The binder covered a mostly helical surface of a TetR family transcriptional regulator from Actinomycetota. Leucines, valines and isoleucines gave this surface a nonpolar character, with charged and polar side chains among and around them. The binder was a 68-residue minibinder that laid two helices against it.

Target sequence: MGRWQPDARVRLQEAAMALYGERGYEQTTVAQIAERAGLTKRTFFRYFADKREVLFWGAELLERQMVGAIEATPESASALGMIGAALEAAAARFEEFREFAVPRHRIIAASRELQERELIKGVSMIAAMTSALRARGLGDTTADLAAHLCVTVMQVAFRQWVDDPEPRAFQQVADEVLAQLRELACAG

Starting binder sequence: SDDDEERRVIREIQRLVRRLFELYKRLERTGEDDPDRREIVRQILETQDELADYLKYYYNNFARRRRR

Backbone model:
């Protein structure tokens, strides 16, 4: 055992991810995660409400980064420009954490509870983005549709990207999906 | 013809996007214990998979040609 160890939260996440892959999500307990990390259940509950939340720790940060990207666009930016900026922020996050994102996707795909939680986070993200777009001057209906489009692009691009063993950059996949949907929205 | 098939694929993609919008709004309206939540989630996941397949098909069969 070394004299320096990674942050406790990171160790708990790594232990949980390993056990979820080895034993399955439903079969893994908080006690097992804590033991694997060399920590206690008390320490676990300082960072996570339950074992499910280990997989969703970064969701609020991603949402804030996408909203922040919308807010940071030039005053003259179009709705599609603002959505593009949000997708760029998401792409940077997914590229940085690809090694975590791929096994996370597999774990979630194997559990209905986790799939439901993932989609509820999508609802939250749409609501936050709608508010940001409205604050930028879009009408209610337009802001709502743009936010749904953005989350749809992100989710479709993510599935194509995570399923490809040698993927193109996430940004490239997302740009192509957005361009295709944009073209189709304008088609008669 | 290729133009007719492209238009059909475009309309199908548009339909799937509108369906996702509707399904997300239904999910938003569900409470934590709503019995409909499981079915709505299943439909969202199925629709997302179908949309991804149609977009890949569109890209491979129509969008590449248009890059010229």

All structures and effects on binding described here came from computation rather than experiment. Each trial introduced mutations into the baseline, meaning the best binder found up to that point, and was compared with it.

## Trial 1: Position 28

The mutation E28->A shortened a glutamate in the binder's first helix that rested against target V123. The variant came out far ahead in the prediction and became the baseline. Alanine only grazed V123, while binder Y24 gained contact with target G122. A carboxylate pays a price for shedding water beside a nonpolar group, so removing it probably relieved a mismatch and may have let the helix settle closer.

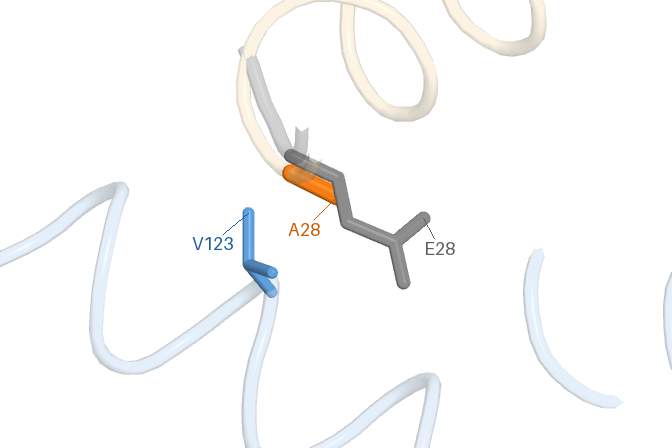
E28->A beside target V123, with the old side chain in gray, the new one in orange and target residues in blue. Dashes in these pictures mark polar contacts in a single prediction; only those that persist from model to model count as bonds in the text.

## Trial 2: Position 42

R42->D reversed the charge of a second-helix residue that lightly brushed target R112. The prediction put this design ahead, and the mutation was kept. The aspartate formed a salt bridge with R112, so a likely repulsion between arginines had given way to an attraction.

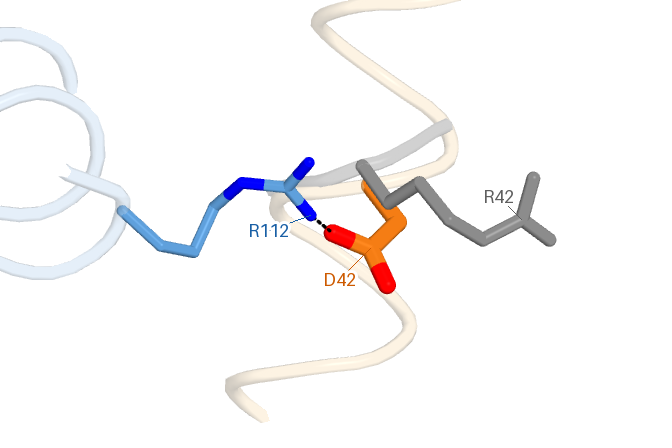
R42->D with target R112.

## Trial 3: Positions 21, 45 and 49

F21->E/L45->E/D49->T altered both helices. Binder F21 had lain against target D144 and H148, L45 against Q115 and L119, and D49 had formed a salt bridge with R159. The combination fell far behind in the prediction and was discarded. No reliable bound arrangement emerged. Putting charges in place of nonpolar side chains while removing an ion pair offered several plausible causes, which this trial could not separate.

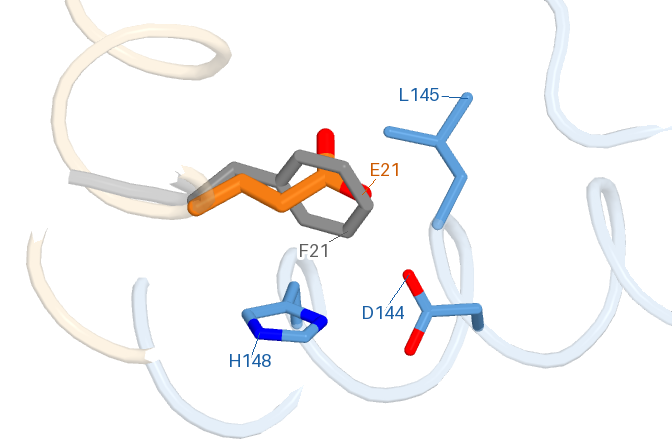
F21->E with target D144, L145 and H148.

## Trial 4: Positions 37 and 44

In R37->H/I44->V, the binder gave up an arginine that lay along target E116 and I120 and formed a salt bridge with E116, plus an isoleucine touching L119. This pair came out far behind in the prediction and was dropped. Histidine hydrogen-bonded to E116 but lacked the salt bridge and the I120 contact, whereas valine still met L119. Binder L27 also lost I120, although E32 picked it up. Losing arginine's charge and reach was a likely cause, but the smaller valine may have contributed.

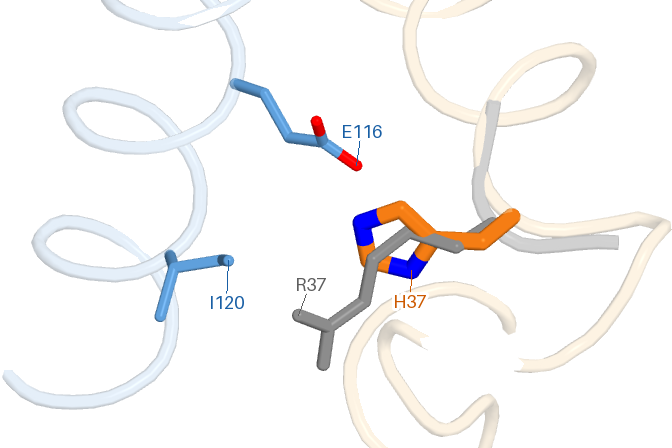
R37->H with target E116 and I120.

## Trial 5: Position 14

Q14->Y replaced a binder glutamine that hydrogen-bonded to the backbone of target L184. The prediction placed the variant about level with the baseline, which stayed unchanged. Tyrosine leaned on L184 and A185 and bonded to the A185 backbone instead, while binder I10 lost target A187. One set of contacts apparently compensated for the other.

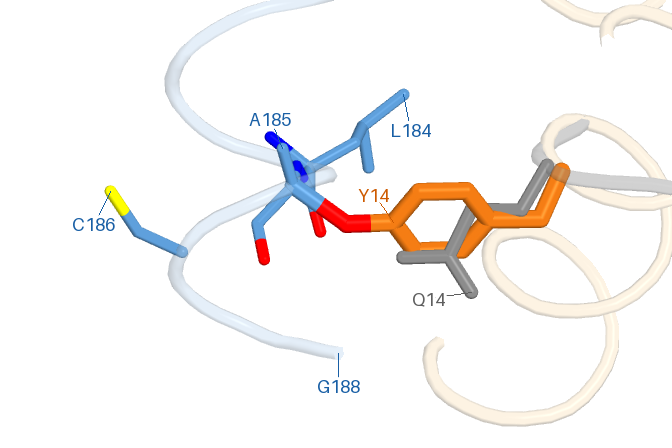
Q14->Y with target L184, A185, C186 and G188.

## Trial 6: Positions 21 and 48

F21->N/Q48->T changed the binder phenylalanine beside target D144 and H148 and a glutamine hydrogen-bonded to target Q155. The design came out roughly even in the prediction and was not adopted. Asparagine still touched H148, and threonine met Q155 without the hydrogen bond. Elsewhere, the backbone of binder A52 gained a bond to target Q160, while L55 lost V156. In this combination, neither the ring at 21 nor the hydrogen bond from 48 appeared essential.

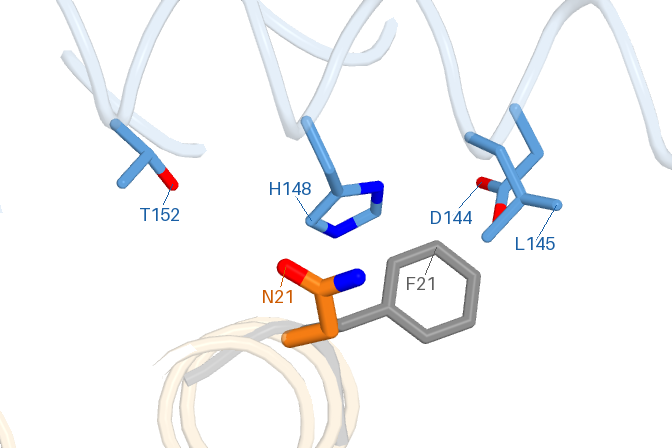
F21->N with target D144, L145, H148 and T152.

## Trial 7: Positions 24 and 28

Y24->F/A28->E removed a hydroxyl and restored the original glutamate. Binder Y24 had contacted target G122, V123 and I126 and hydrogen-bonded to Q155, while A28 scarcely reached V123. In the prediction, the pair landed far behind, and it was rejected. Phenylalanine sat against L119, V123 and I126 without the Q155 bond, and glutamate again pressed on V123. Given trial 1, the glutamate could have explained much of the setback, leaving the hydroxyl's value uncertain.

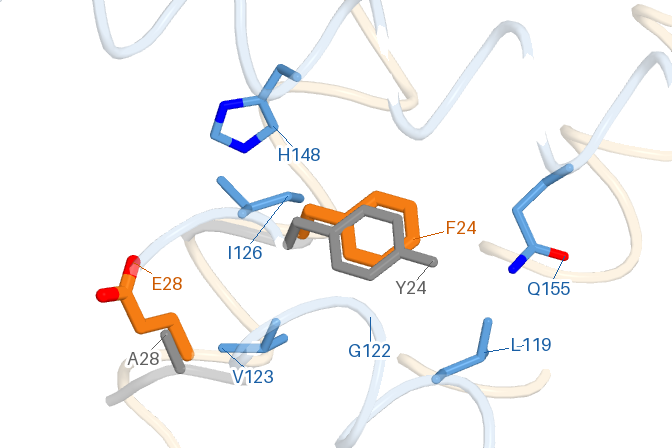
Y24->F/A28->E with target L119, G122, V123, I126, H148 and Q155.

## Trial 8: Position 27

L27->Y enlarged a binder leucine nestled among target L119, I120 and V123. This single mutation came out far behind in the prediction and was not kept. The binder could no longer be placed on the target with confidence. The nonpolar patch probably suited leucine's shape and could not accommodate a longer, rigid ring with a polar tip.

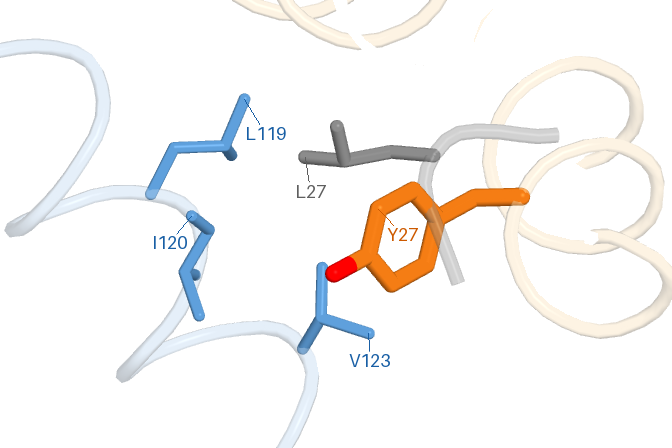
L27->Y with target L119, I120 and V123.

## Trial 9: Position 42 again

D42->L exchanged the binder aspartate paired with target R112 for a nonpolar residue. The prediction left it behind the baseline, so aspartate stayed. Leucine lay against R112 but could not form a salt bridge, and a new contact between binder L20 and target T152 evidently did not compensate. Since aspartate had outperformed both arginine and leucine, the negative charge itself seemed useful.

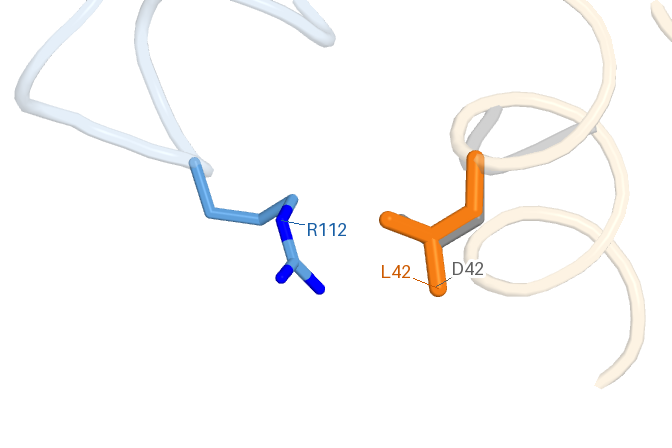
D42->L with target R112.

## Trial 10: Position 10

I10->F put a ring where the binder's isoleucine touched target L184 and A187. It came out neither ahead nor behind in the prediction, and isoleucine was retained. Phenylalanine kept only L184, and binder Q14 lost its bond to that residue's backbone, while Y59 gained contact with target E176. This end of the interface seemed able to absorb small rearrangements.

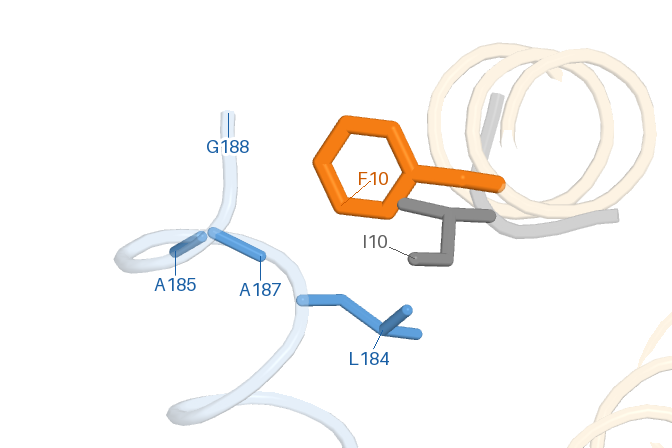
I10->F with target L184, A185, A187 and G188.

## Trial 11: Position 25

K25->Y replaced the binder lysine that formed a salt bridge with target D144. The variant finished far behind in the prediction and was set aside. Tyrosine found no consistent partner on the target. With nothing replacing the ion pair, the result suggested that a positive charge opposite D144 mattered considerably.

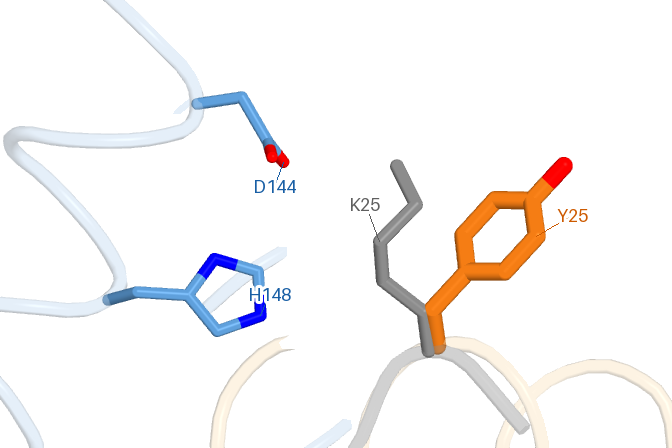
K25->Y with target D144 and H148.

## Trial 12: Positions 13, 37 and 55

I13->M/R37->N/L55->F changed the binder residues touching target L184, the E116 and I120 pair, and V156, respectively. Together they came out behind in the prediction, and none was carried forward. Methionine shifted to Q180 and phenylalanine added V177, but asparagine hardly reached E116. Binder I10 lost its contacts and Q14 its hydrogen bond, though Q14 and V17 now rested on target L184. As in trial 4, a setback accompanied the loss of the R37 salt bridge, but again the cause was not isolated.

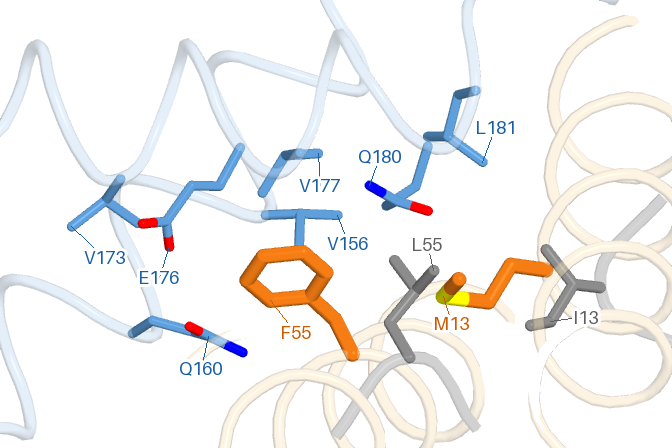
L55->F/I13->M with target V156, Q160, V173, E176, V177, Q180 and L181.

## Trial 13: Positions 38 and 50

R38->P/E50->K involved a binder arginine that just skimmed target R112 and a glutamate with no lasting target contact. This design moved ahead in the prediction and became the baseline. Proline likewise only skimmed R112, and lysine had no regular partner, so the contacts did not explain the gain. Less positive charge near R112 may have helped, as may proline's tolerance for the start of a helix, but neither mutation was tested alone.

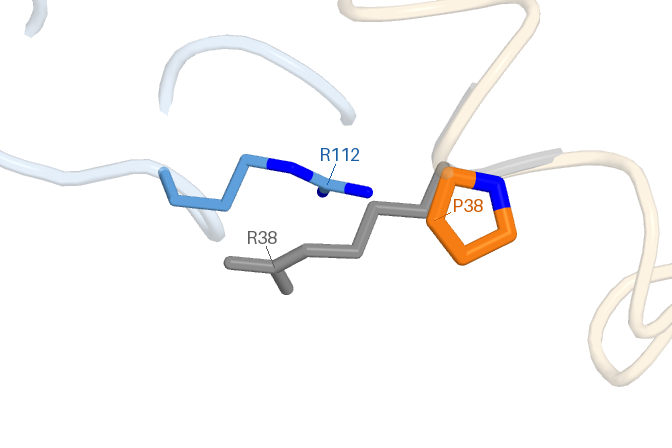
R38->P with target R112.

## Trial 14: Positions 48, 52 and 59

Q48->L/A52->N/Y59->L ran along the binder's second helix. In this baseline, Q48 only brushed target L119 and Q155, A52 touched R159, and Y59 rested on E176. The prediction showed a virtual tie, so the baseline stood. L48 lay against Q155 and R159, while N52 touched V156 and hydrogen-bonded to Q160. L59 made only glancing contact with E176 and Q180. Gains in the middle of the helix may have offset the looser fit at 59.

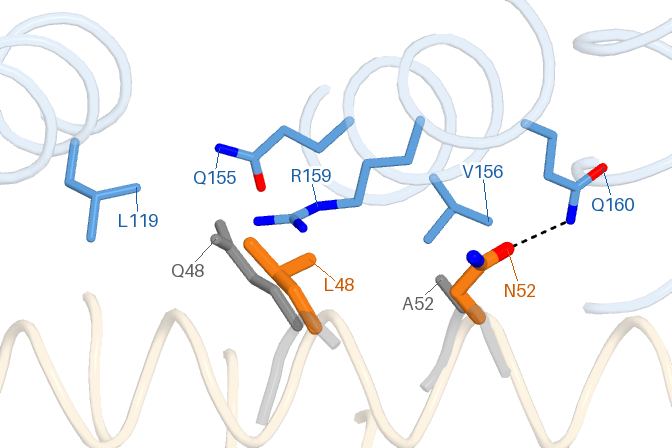
Q48->L/A52->N with target L119, Q155, V156, R159 and Q160.

## Trial 15: Positions 25, 48 and 58

K25->R/Q48->L/Y58->N affected the binder lysine that paired with target D144 and touched H148, the glutamine near L119 and Q155, and a tyrosine lying on L184. The trio came out ahead in the prediction, and all three entered the baseline. Arginine preserved the lysine's contacts, leucine again settled against Q155 and R159, and asparagine hydrogen-bonded to Q180. Binder L55 also engaged target Q180, including through a backbone hydrogen bond. Leucine can cover the carbon-rich stems of polar side chains, which may have helped, but it had also appeared in the tie of trial 14. The credit therefore belonged to the combination.

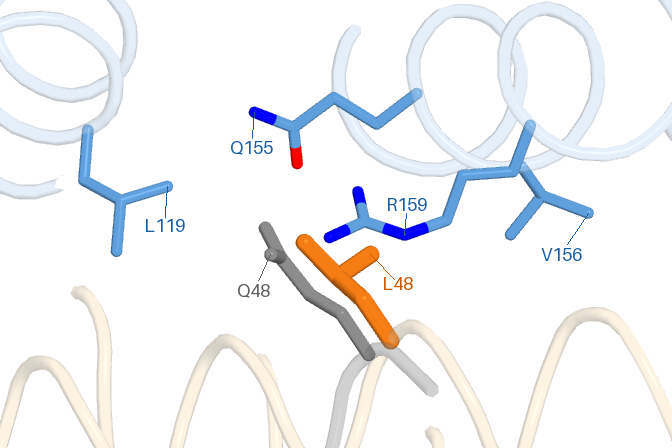
Q48->L with target L119, Q155, V156 and R159.

## Trial 16: Position 59

Y59->H substituted a smaller ring for the binder tyrosine resting on target E176. The two designs ran about level in the prediction, and tyrosine remained. Histidine kept the contact and added a hydrogen bond to E176. If this site was exposed, as seemed likely, the bond may merely have replaced bonds to water.

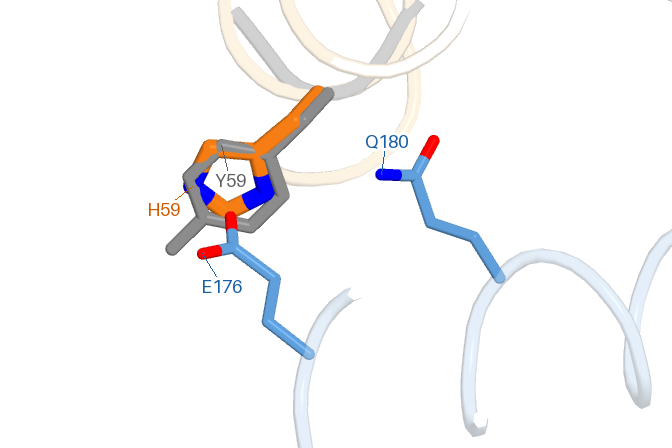
Y59->H with target E176 and Q180.

## Trial 17: Positions 10, 59 and 67

I10->W/Y59->R/R67->D changed binder residues that touched target L184, rested on E176 and formed a salt bridge with E183, respectively. The result was essentially a draw in the prediction, and the mutations were not retained. Tryptophan spread across E183, L184 and A187. Arginine paired with E176 but also approached the like charge of target R168, and aspartate had no stable contact. The gains and losses may have cancelled, or these outlying positions may have mattered little.

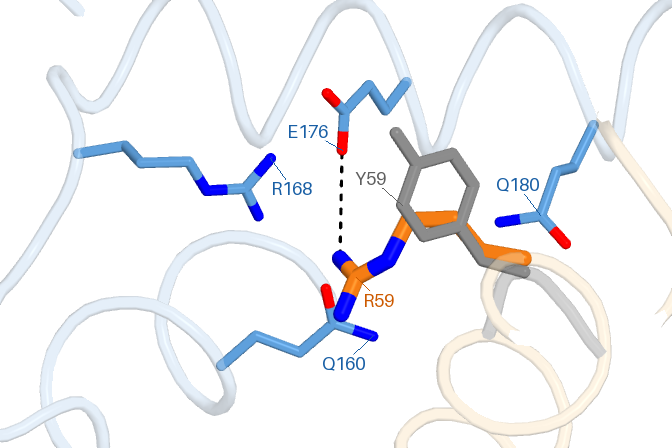
Y59->R with target Q160, R168, E176 and Q180.

## Trial 18: Positions 20, 39 and 51

L20->M/E39->L/L51->W replaced binder leucines touching target T152 and V156, along with a glutamate lacking a steady partner. The prediction put this variant behind, and it was discarded. Methionine kept T152, L39 grazed R112, and tryptophan reached T152, V156, V177 and L181. However, binder Q14 lost its hydrogen bond to target L184, F21 lost L149, and R25 lost H148. The bulky ring may have nudged the first helix out of position, although the other mutations could also have been responsible.

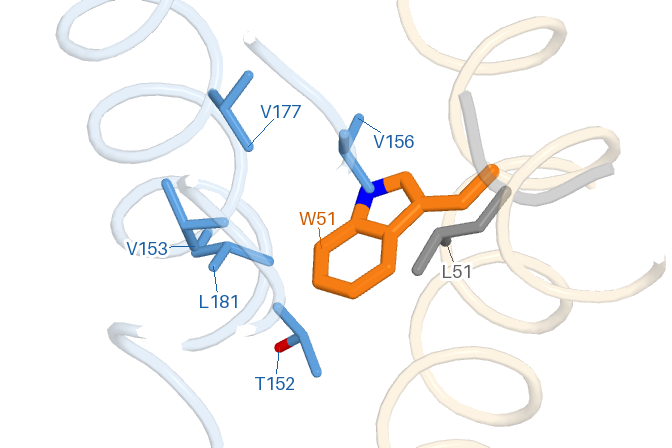
L51->W with target T152, V153, V156, V177 and L181.

## What the target favored

The best design overall came from trial 15 and carried K25->R/E28->A/R38->P/R42->D/Q48->L/E50->K/Y58->N. It came out far ahead of the starting binder in the prediction, with a confidently modelled interface.

Final binder sequence: SDDDEERRVIREIQRLVRRLFELYRRLARTGEDDPDRPEIVDQILETLDKLADYLKYNYNNFARRRRR

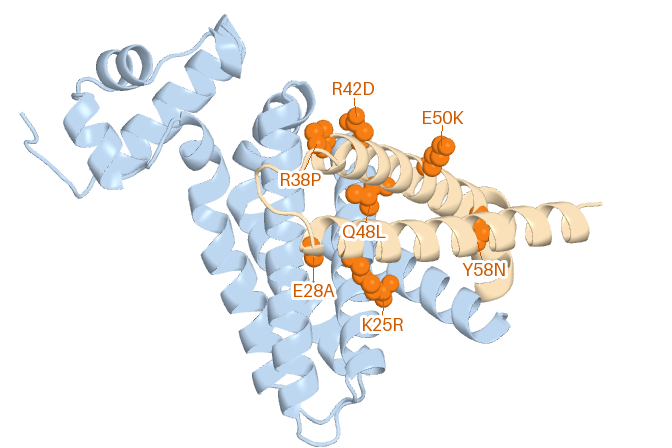
The whole final complex, with the target in pale blue, the binder in pale orange and side chains that differ from the start as orange spheres.

The predictions favored a closely fitted nonpolar cover over target L119, I120 and V123. Binder L27 was central, surrounded by Y24, V41, I44 and L45, with a small, uncharged alanine at 28. Farther along, binder leucines 48, 51 and 55 covered the stretch around target Q155, V156 and L181, though their individual contributions were not established.

Around this cover, the predictions favored complementary charges. The clearest cases were lysine or arginine at binder position 25, facing target D144, and aspartate at 42, facing R112. Keeping binder R37 opposite E116 and D49 opposite R159 also looked prudent, on evidence from combined mutations only. Binder positions 10, 14 and 59 accepted varied side chains with little predicted effect.

The predictions argued against glutamate beside target V123, tyrosine at binder position 27, and trading the salt bridges at 25 or 42 for uncharged bulk. Overall, they rewarded matching shape and charge more consistently than simply adding contacts.